# Antibody Fv designs against a DUF1330 domain-containing protein

The target, a DUF1330 domain-containing protein: MAKGYWIAQVDVRDSERYKDYVSTAKPAFERFGANFLARGGSVTELEGTARARNVVIEFPSVQHAIDCYNSPEYQAAAKIRQEVADAEMMIVEGI

The starting Fv, numbered sequentially along each chain: VH: QVQLQESGPGLVAPSQSLSITCTVSGFPLADAIINWVRQPPGKGLEWLGMIPVKGGPTYNSALKSRLSISKDNSKSQVFLKMNSLHTDDTARYYCAREESLALDYWGQGTTVTVSS VL: DIVLTQSPASLSASVGETVTITCRASGNVGNYLAWYQQKQGKSPQLLVYYASKLADGVPSRFSGSGSGTQYSLKINSLQPDDFGSYYCQHSFLGSTFGGGTKLEIK

Computed backbone of the complex, before any changes:
Amino acid sequence: MAKGYWIAQVDVRDSERYKDYVSTAKPAFERFGANFLARGGSVTELEGTARARNVVIEFPSVQHAIDCYNSPEYQAAAKIRQEVADAEMMIVEGI
Amino acid sequence: QVQLQESGPGLVAPSQSLSITCTVSGFPLADAIINWVRQPPGKGLEWLGMIPVKGGPTYNSALKSRLSISKDNSKSQVFLKMNSLHTDDTARYYCAREESLALDYWGQGTTVTVSS
Amino acid sequence: DIVLTQSPASLSASVGETVTITCRASGNVGNYLAWYQQKQGKSPQLLVYYASKLADGVPSRFSGSGSGTQYSLKINSLQPDDFGSYYCQHSFLGSTFGGGTKLEIK
């Protein structure tokens, strides 16, 4: 069964309020089986400009990742994140 | 083939505890979200709680103090425990799989009667 | 806790008629609403999820609609196999079911 990968590139403007996003989102990520593979680790830029915080999350399927993003628990967290961070986010099907 | 099957005690005395096992097959329990629902005779459906893929369960607020949900992924089993039983807890108890925030597969249910 | 109020509690209709069952939520459930059919003596079966999407294998004569606090299930061209009970359910930060609607074929 192909995994789903949630990829986010983030610049955090308010690190204290970003913690509120993280704590609010945690139940949603757990509900849908998120497995963090990279979470704000060191970045080596190869081409272009990378954002400072980069996250790769593995889910049991693309549908699990989509359901997580669309869940009411995550959407409550997303409102916080959108106020305090700039992000590019996508879900990619694995092989 | 997706299947869920509940197994419970049938008859239980008031003030005692209820334990029901949901055995699943056709999908890995470790990737699943499982809900518990009950239906008293001749009445409607009542949501009891759910256990997520990871982390702890969520419960119906009215019953939270008496409910416990747990699982064993290696045995493909989900467990419901309810303490301090009353005759009003007489019902058919279901486990159901959640997909897209809805319950797409249900077990046949098991009837529990709480009576002296 | 969000309360779901279904109406009517029961109705009778003839084969070939169109019926509509409603589900009113005490707060906005954000289209996190599902509909189930339960035939007597059987487990519930999913009909509609996310307010308006049909579950696999459900006939197109069933349709769900609504948003916010007001939702409906419509059954066109009622068939004998459609009698039974119908329940709405929300999954907005927890879950509850509506009280049910019993549909009897006249």

All structures and binding outcomes described here were predicted by computation, and none was measured.

## The heavy-chain loops around target R31

The first mutant combined heavy V53D with light Y32T and was predicted to bind much more weakly than the template, the starting Fv. In the template, heavy V53 in CDR-H2 lay against target R31, F32 and G33, making a main-chain hydrogen bond to R31. Light Y32 in CDR-L1 covered target N70, S71 and P72 and bonded to the N70 backbone. The mutant could not be placed reliably, but burying a carboxylate and removing a ring could both have been costly.

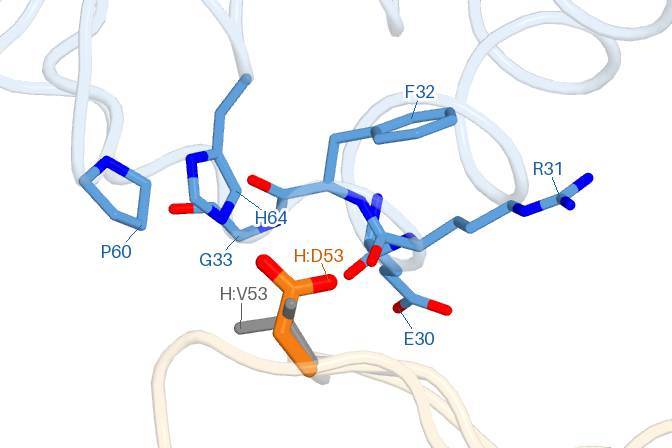
Heavy V53D laid onto the template's pose near target R31, F32 and G33, with the old side chain gray, the new one orange and target residues blue. Throughout, dashed lines are the polar contacts of just the one model drawn; the description keeps to bonds found in a majority of the models.

Heavy S100Y with heavy L101Y, both in CDR-H3, gave weaker predicted binding. Y100 touched target Q63 but lacked the serine's main-chain hydrogen bond to target D67. Where L101 had rested on target F32, Y101 also reached R31 and P72 and bonded to E73. Meanwhile heavy I33 lost target R31 and light Y32 stopped packing on target N70, suggesting that the rings displaced their neighbors.

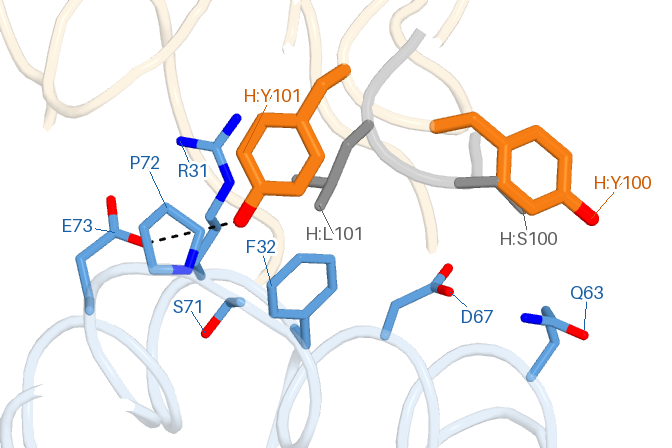
Heavy L101Y and S100Y with target R31, F32, Q63, D67, P72 and E73.

A mutant carrying heavy I33Q, P52A and G55N was predicted to bind far more weakly. Q33 still met target R31 and F32, A52 still met R31, and N55 added a hydrogen bond to target E30, which the glycine had only grazed. The contacts did not explain the loss.

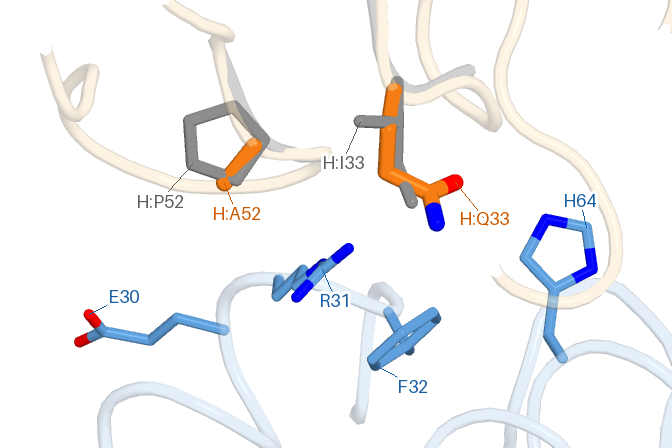
Heavy I33Q and P52A beside target E30, R31 and F32.

Predicted binding also weakened with heavy M50Y and L101Q. Y50 lay against target R31 as the methionine had, while Q101 exchanged packing on target F32 for a hydrogen bond to R31. An exposed polar bond may have been poor compensation for a hydrophobic contact.

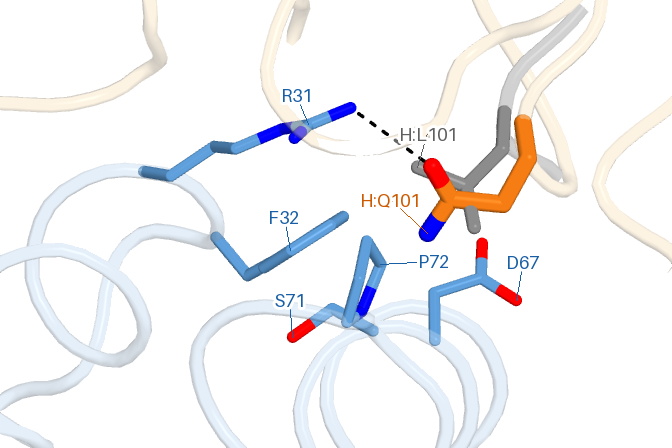
Heavy L101Q near target R31 and F32.

Heavy I33V, V53F and K54R together were predicted to bind much more weakly, and no dependable pose emerged. The template's K54 had lain along target E30 and G33, bonding to the backbones of E30 and A34. With heavy V53, it held CDR-H2 main chain to main chain against the end of a target helix, an arrangement that probably left little room for bulkier residues.

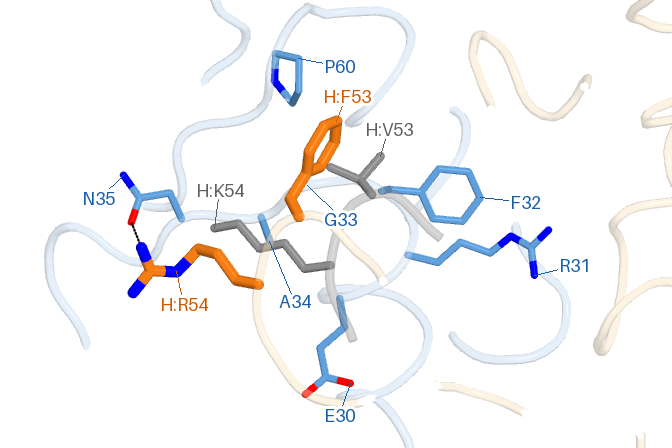
Heavy V53F and K54R along target E30 to N35.

The combination of heavy I33D, heavy V53T and light Y32K likewise gave much weaker predicted binding. Its placement was uncertain, but each change put a polar or charged group where a nonpolar surface had met the target: the heavy residues at R31 and F32, the light one at P72. The cost of stripping water from those groups was a plausible cause.

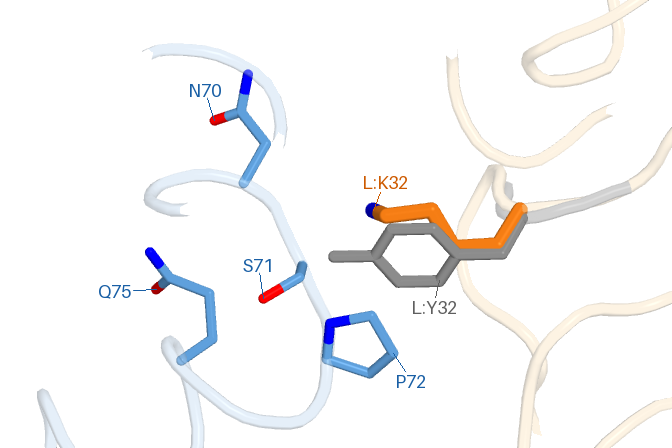
Light Y32K laid onto the template's pose beside target N70, S71 and P72.

With heavy P52F, heavy L101N and light Y32N, the Fv was predicted to bind more weakly. F52 touched target E30 as well as R31, and N101 left target F32 to bond with R31. Light N32 kept only the contact with target P72. Light Y50 gained a hydrogen bond to target D67, but the added contacts apparently did not make up for the lost packing.

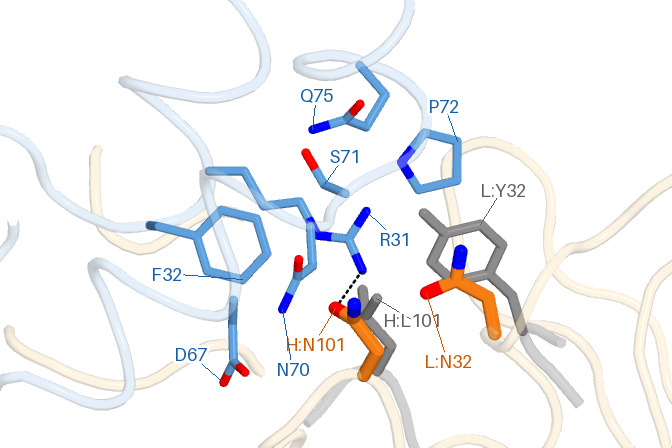
Heavy L101N and light Y32N with target R31, F32, D67, N70, S71 and P72.

## CDR-H2 and the light-chain contacts at target P72

Heavy V53R paired with light F92L was predicted to bind far more weakly and had no reliable pose. Arginine would have brought a long, positive side chain next to target R31, while leucine removed the CDR-L3 ring that had rested on target P72.

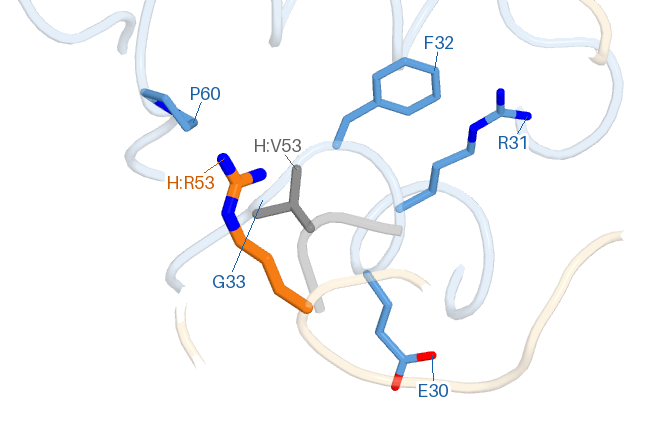
Heavy V53R near target R31, F32 and G33.

Weaker binding was predicted for heavy M50H with light F92M. H50 only brushed target R31, against which the methionine had packed, whereas M92 maintained the contact with target P72. Thinner cover over the arginine was the visible difference, although the lost ring may also have mattered.

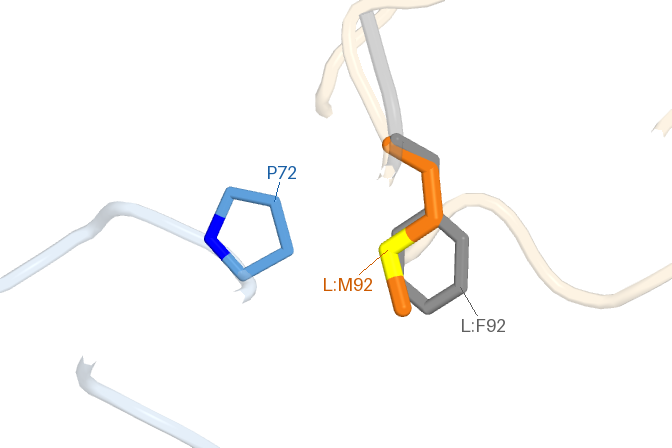
Light F92M beside target P72.

Heavy P52L and light Y32F led to much weaker predicted binding, with no trustworthy structure. Phenylalanine lacked the hydroxyl available to tyrosine for bonding to the backbone of target N70, and leucine altered the shape of CDR-H2 beside target R31. The two effects could not be separated.

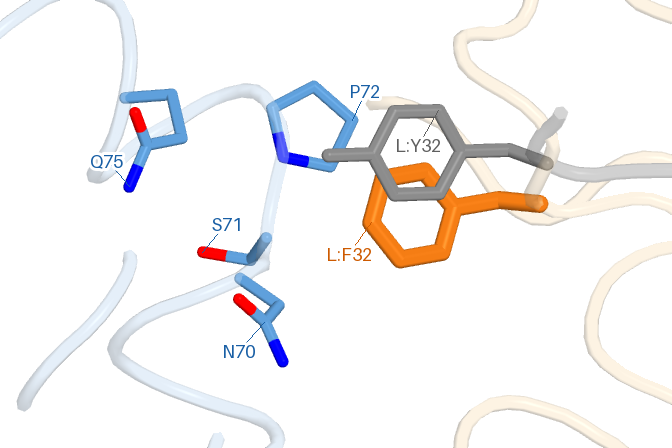
Light Y32F beside target N70, S71 and P72.

The mutant with heavy E98A and light L93G was also predicted to bind much more weakly. In the template, E98 in CDR-H3 had formed a salt bridge with target R31, and L93 had covered target P72 and E73. No convincing pose was found, consistent with cutting away useful side chains on both sides of the interface.

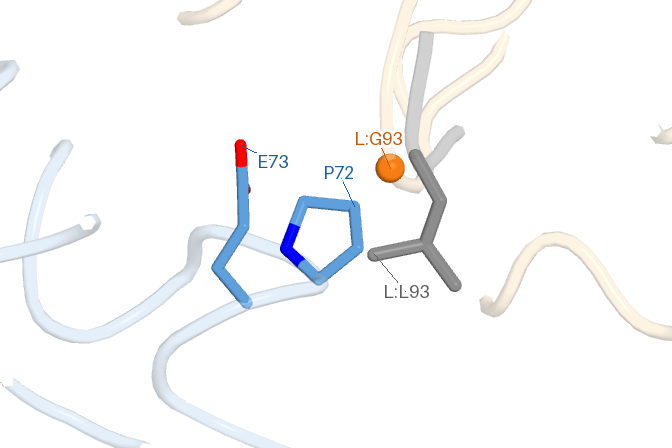
Light L93G near target P72 and E73.

For heavy V53Y with G55N, predicted binding was far weaker and the pose again unresolved. Every replacement of heavy V53 had now ended this way, though always alongside other changes. A compact, nonpolar side chain seemed best suited to the surface of target R31, F32 and G33.

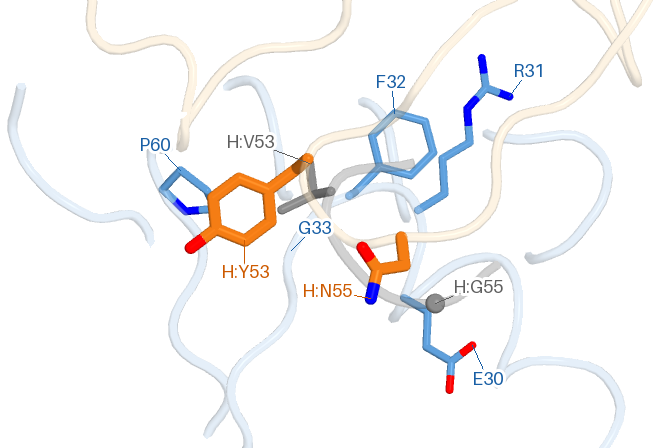
Heavy V53Y and G55N near target E30 to G33.

Heavy D31G with heavy K54T was predicted to bind more weakly. In CDR-H1, G31 retained the main-chain hydrogen bond to target H64 but no longer touched target P60. T54 kept the backbone pairing with target E30 and added a bond there, yet lost G33 and A34. Side-chain reach therefore seemed to matter even where the backbone bonds survived.

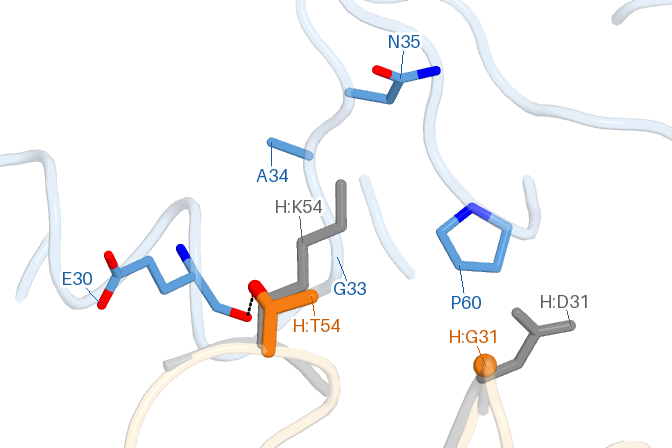
Heavy K54T and D31G with target E30, G33, A34 and P60.

Heavy P52T together with light L93F was predicted to bind more tightly, and this mutant became the template. T52 still packed against target R31, and F93 against target P72 and E73. With the partners unchanged, the gain may have come from a better fit, such as a broad ring lying on the proline, but neither change was tested alone.

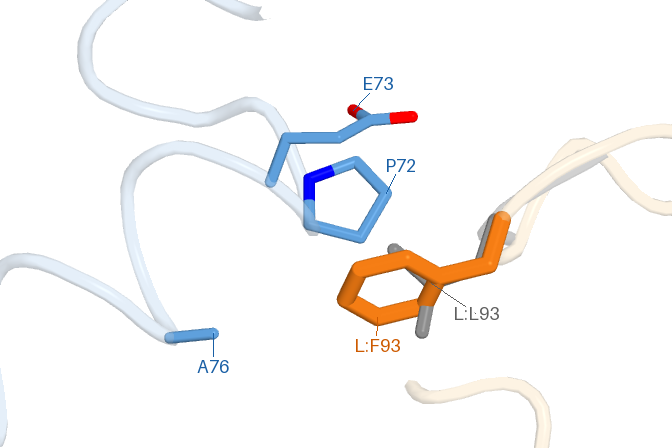
Light L93F with target P72, E73 and A76.

## The rim, from target E30 to D67 and N70

Heavy D31N, light Y32N and light Y50K were predicted to bind much more weakly than the new template. Heavy N31 preserved the contacts with target P60 and H64, and light K50 in CDR-L2 formed a new salt bridge with target D67. However, light N32 let go of target N70 and S71, and heavy L101 also lost S71. The new ion pair apparently could not offset that uncovered surface.

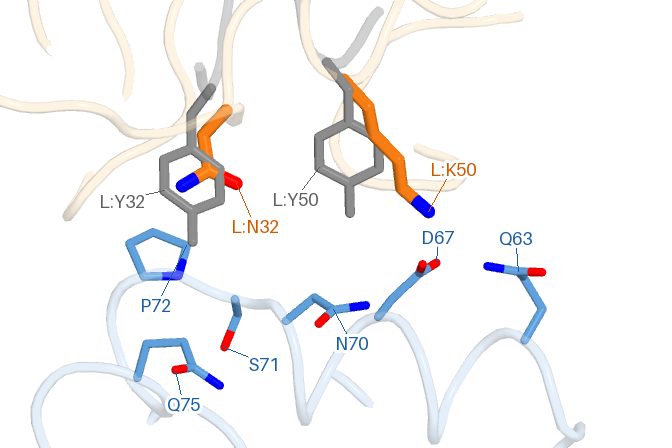
Light Y32N and Y50K with target D67, N70, S71 and P72.

Tighter binding was predicted for heavy G56T, heavy P57T and light G30E, and all three were carried forward. None of the original residues had steadily touched the target, and among the replacements only T56 grazed target E30. Elsewhere, heavy S100 gained a side-chain hydrogen bond to target D67 and heavy L101 settled against target F32. The benefit was probably indirect, perhaps through loop shape.

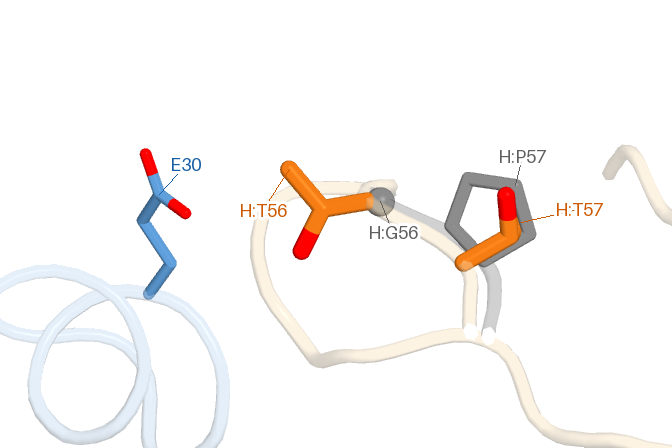
Heavy G56T and P57T near target E30.

Heavy D31S with heavy E98Q was predicted to bind far more weakly than that template. S31 kept its contacts with target P60 and H64, but Q98 lost the salt bridge and scarcely reached target R31. Heavy S100 also lost its side-chain bond to target D67. Together with the E98A mutant, this suggested that a negative charge was important here.

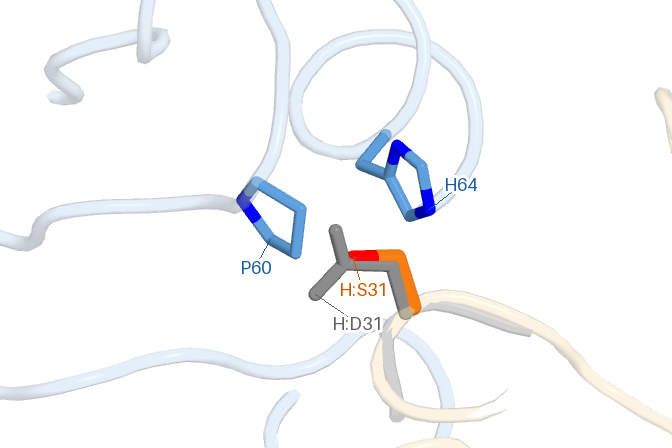
Heavy D31S beside target P60 and H64.

Heavy T58E with light Y32W was predicted to bind more tightly and became the template. Unlike the threonine, E58 reached the target, forming a salt bridge with R31 despite lying near the like charge of E73. W32 packed on target N70 and P72 but gave up the tyrosine's backbone bond and S71 contact, and heavy L101 lost S71 too. That hydrogen bond was thus dispensable in this setting; the new salt bridge, the larger ring or both may have outweighed it.

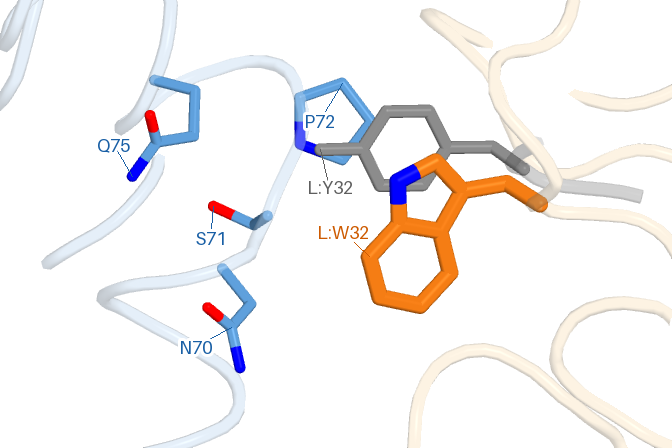
Light Y32W beside target N70, S71 and P72.

## The whole interface

The best design carried heavy P52T, G56T, P57T and T58E with light G30E, Y32W and L93F. It was predicted to bind much more tightly than the starting Fv, with a confidently modelled interface.

Its sequence: VH: QVQLQESGPGLVAPSQSLSITCTVSGFPLADAIINWVRQPPGKGLEWLGMITVKGTTEYNSALKSRLSISKDNSKSQVFLKMNSLHTDDTARYYCAREESLALDYWGQGTTVTVSS VL: DIVLTQSPASLSASVGETVTITCRASGNVENWLAWYQQKQGKSPQLLVYYASKLADGVPSRFSGSGSGTQYSLKINSLQPDDFGSYYCQHSFFGSTFGGGTKLEIK

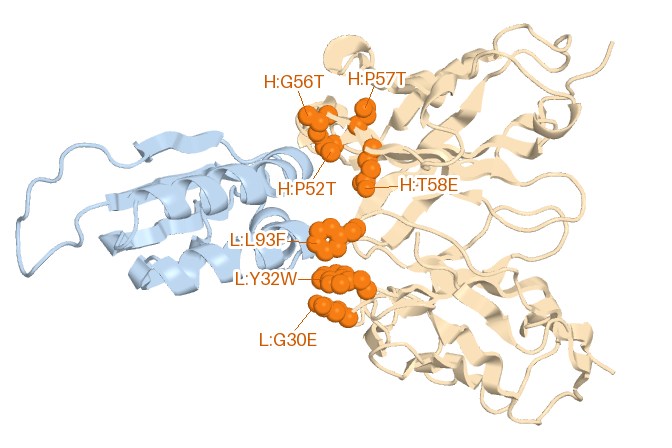
The final complex, with the target pale blue, the Fv pale orange and side chains differing from the start as orange spheres.

Because changes always came in groups, preferences at single positions remained inferences. The predictions favored surrounding target R31 with acidic residues at heavy 98 and 58 and close packing from heavy I33, M50, T52 and V53. They favored a small nonpolar residue at heavy 53 and lysine at 54, with both backbones paired to the target at R31 and E30. In the best design, heavy T52 also bonded to the target E30 backbone, and heavy K54 reached target A34 and N35. Leucine at heavy 101 suited target F32, serine at heavy 100 bonded to target D67, and heavy D31 met target P60 and H64.

On the light chain, the predictions favored aromatic rings at 32, 92 and 93 around target P72. They disfavored mutants that put bulk or polarity at heavy 53, removed the charge at heavy 98, crowded CDR-H3 with tyrosines, or traded packing at heavy 101 or light 32 for polar contacts.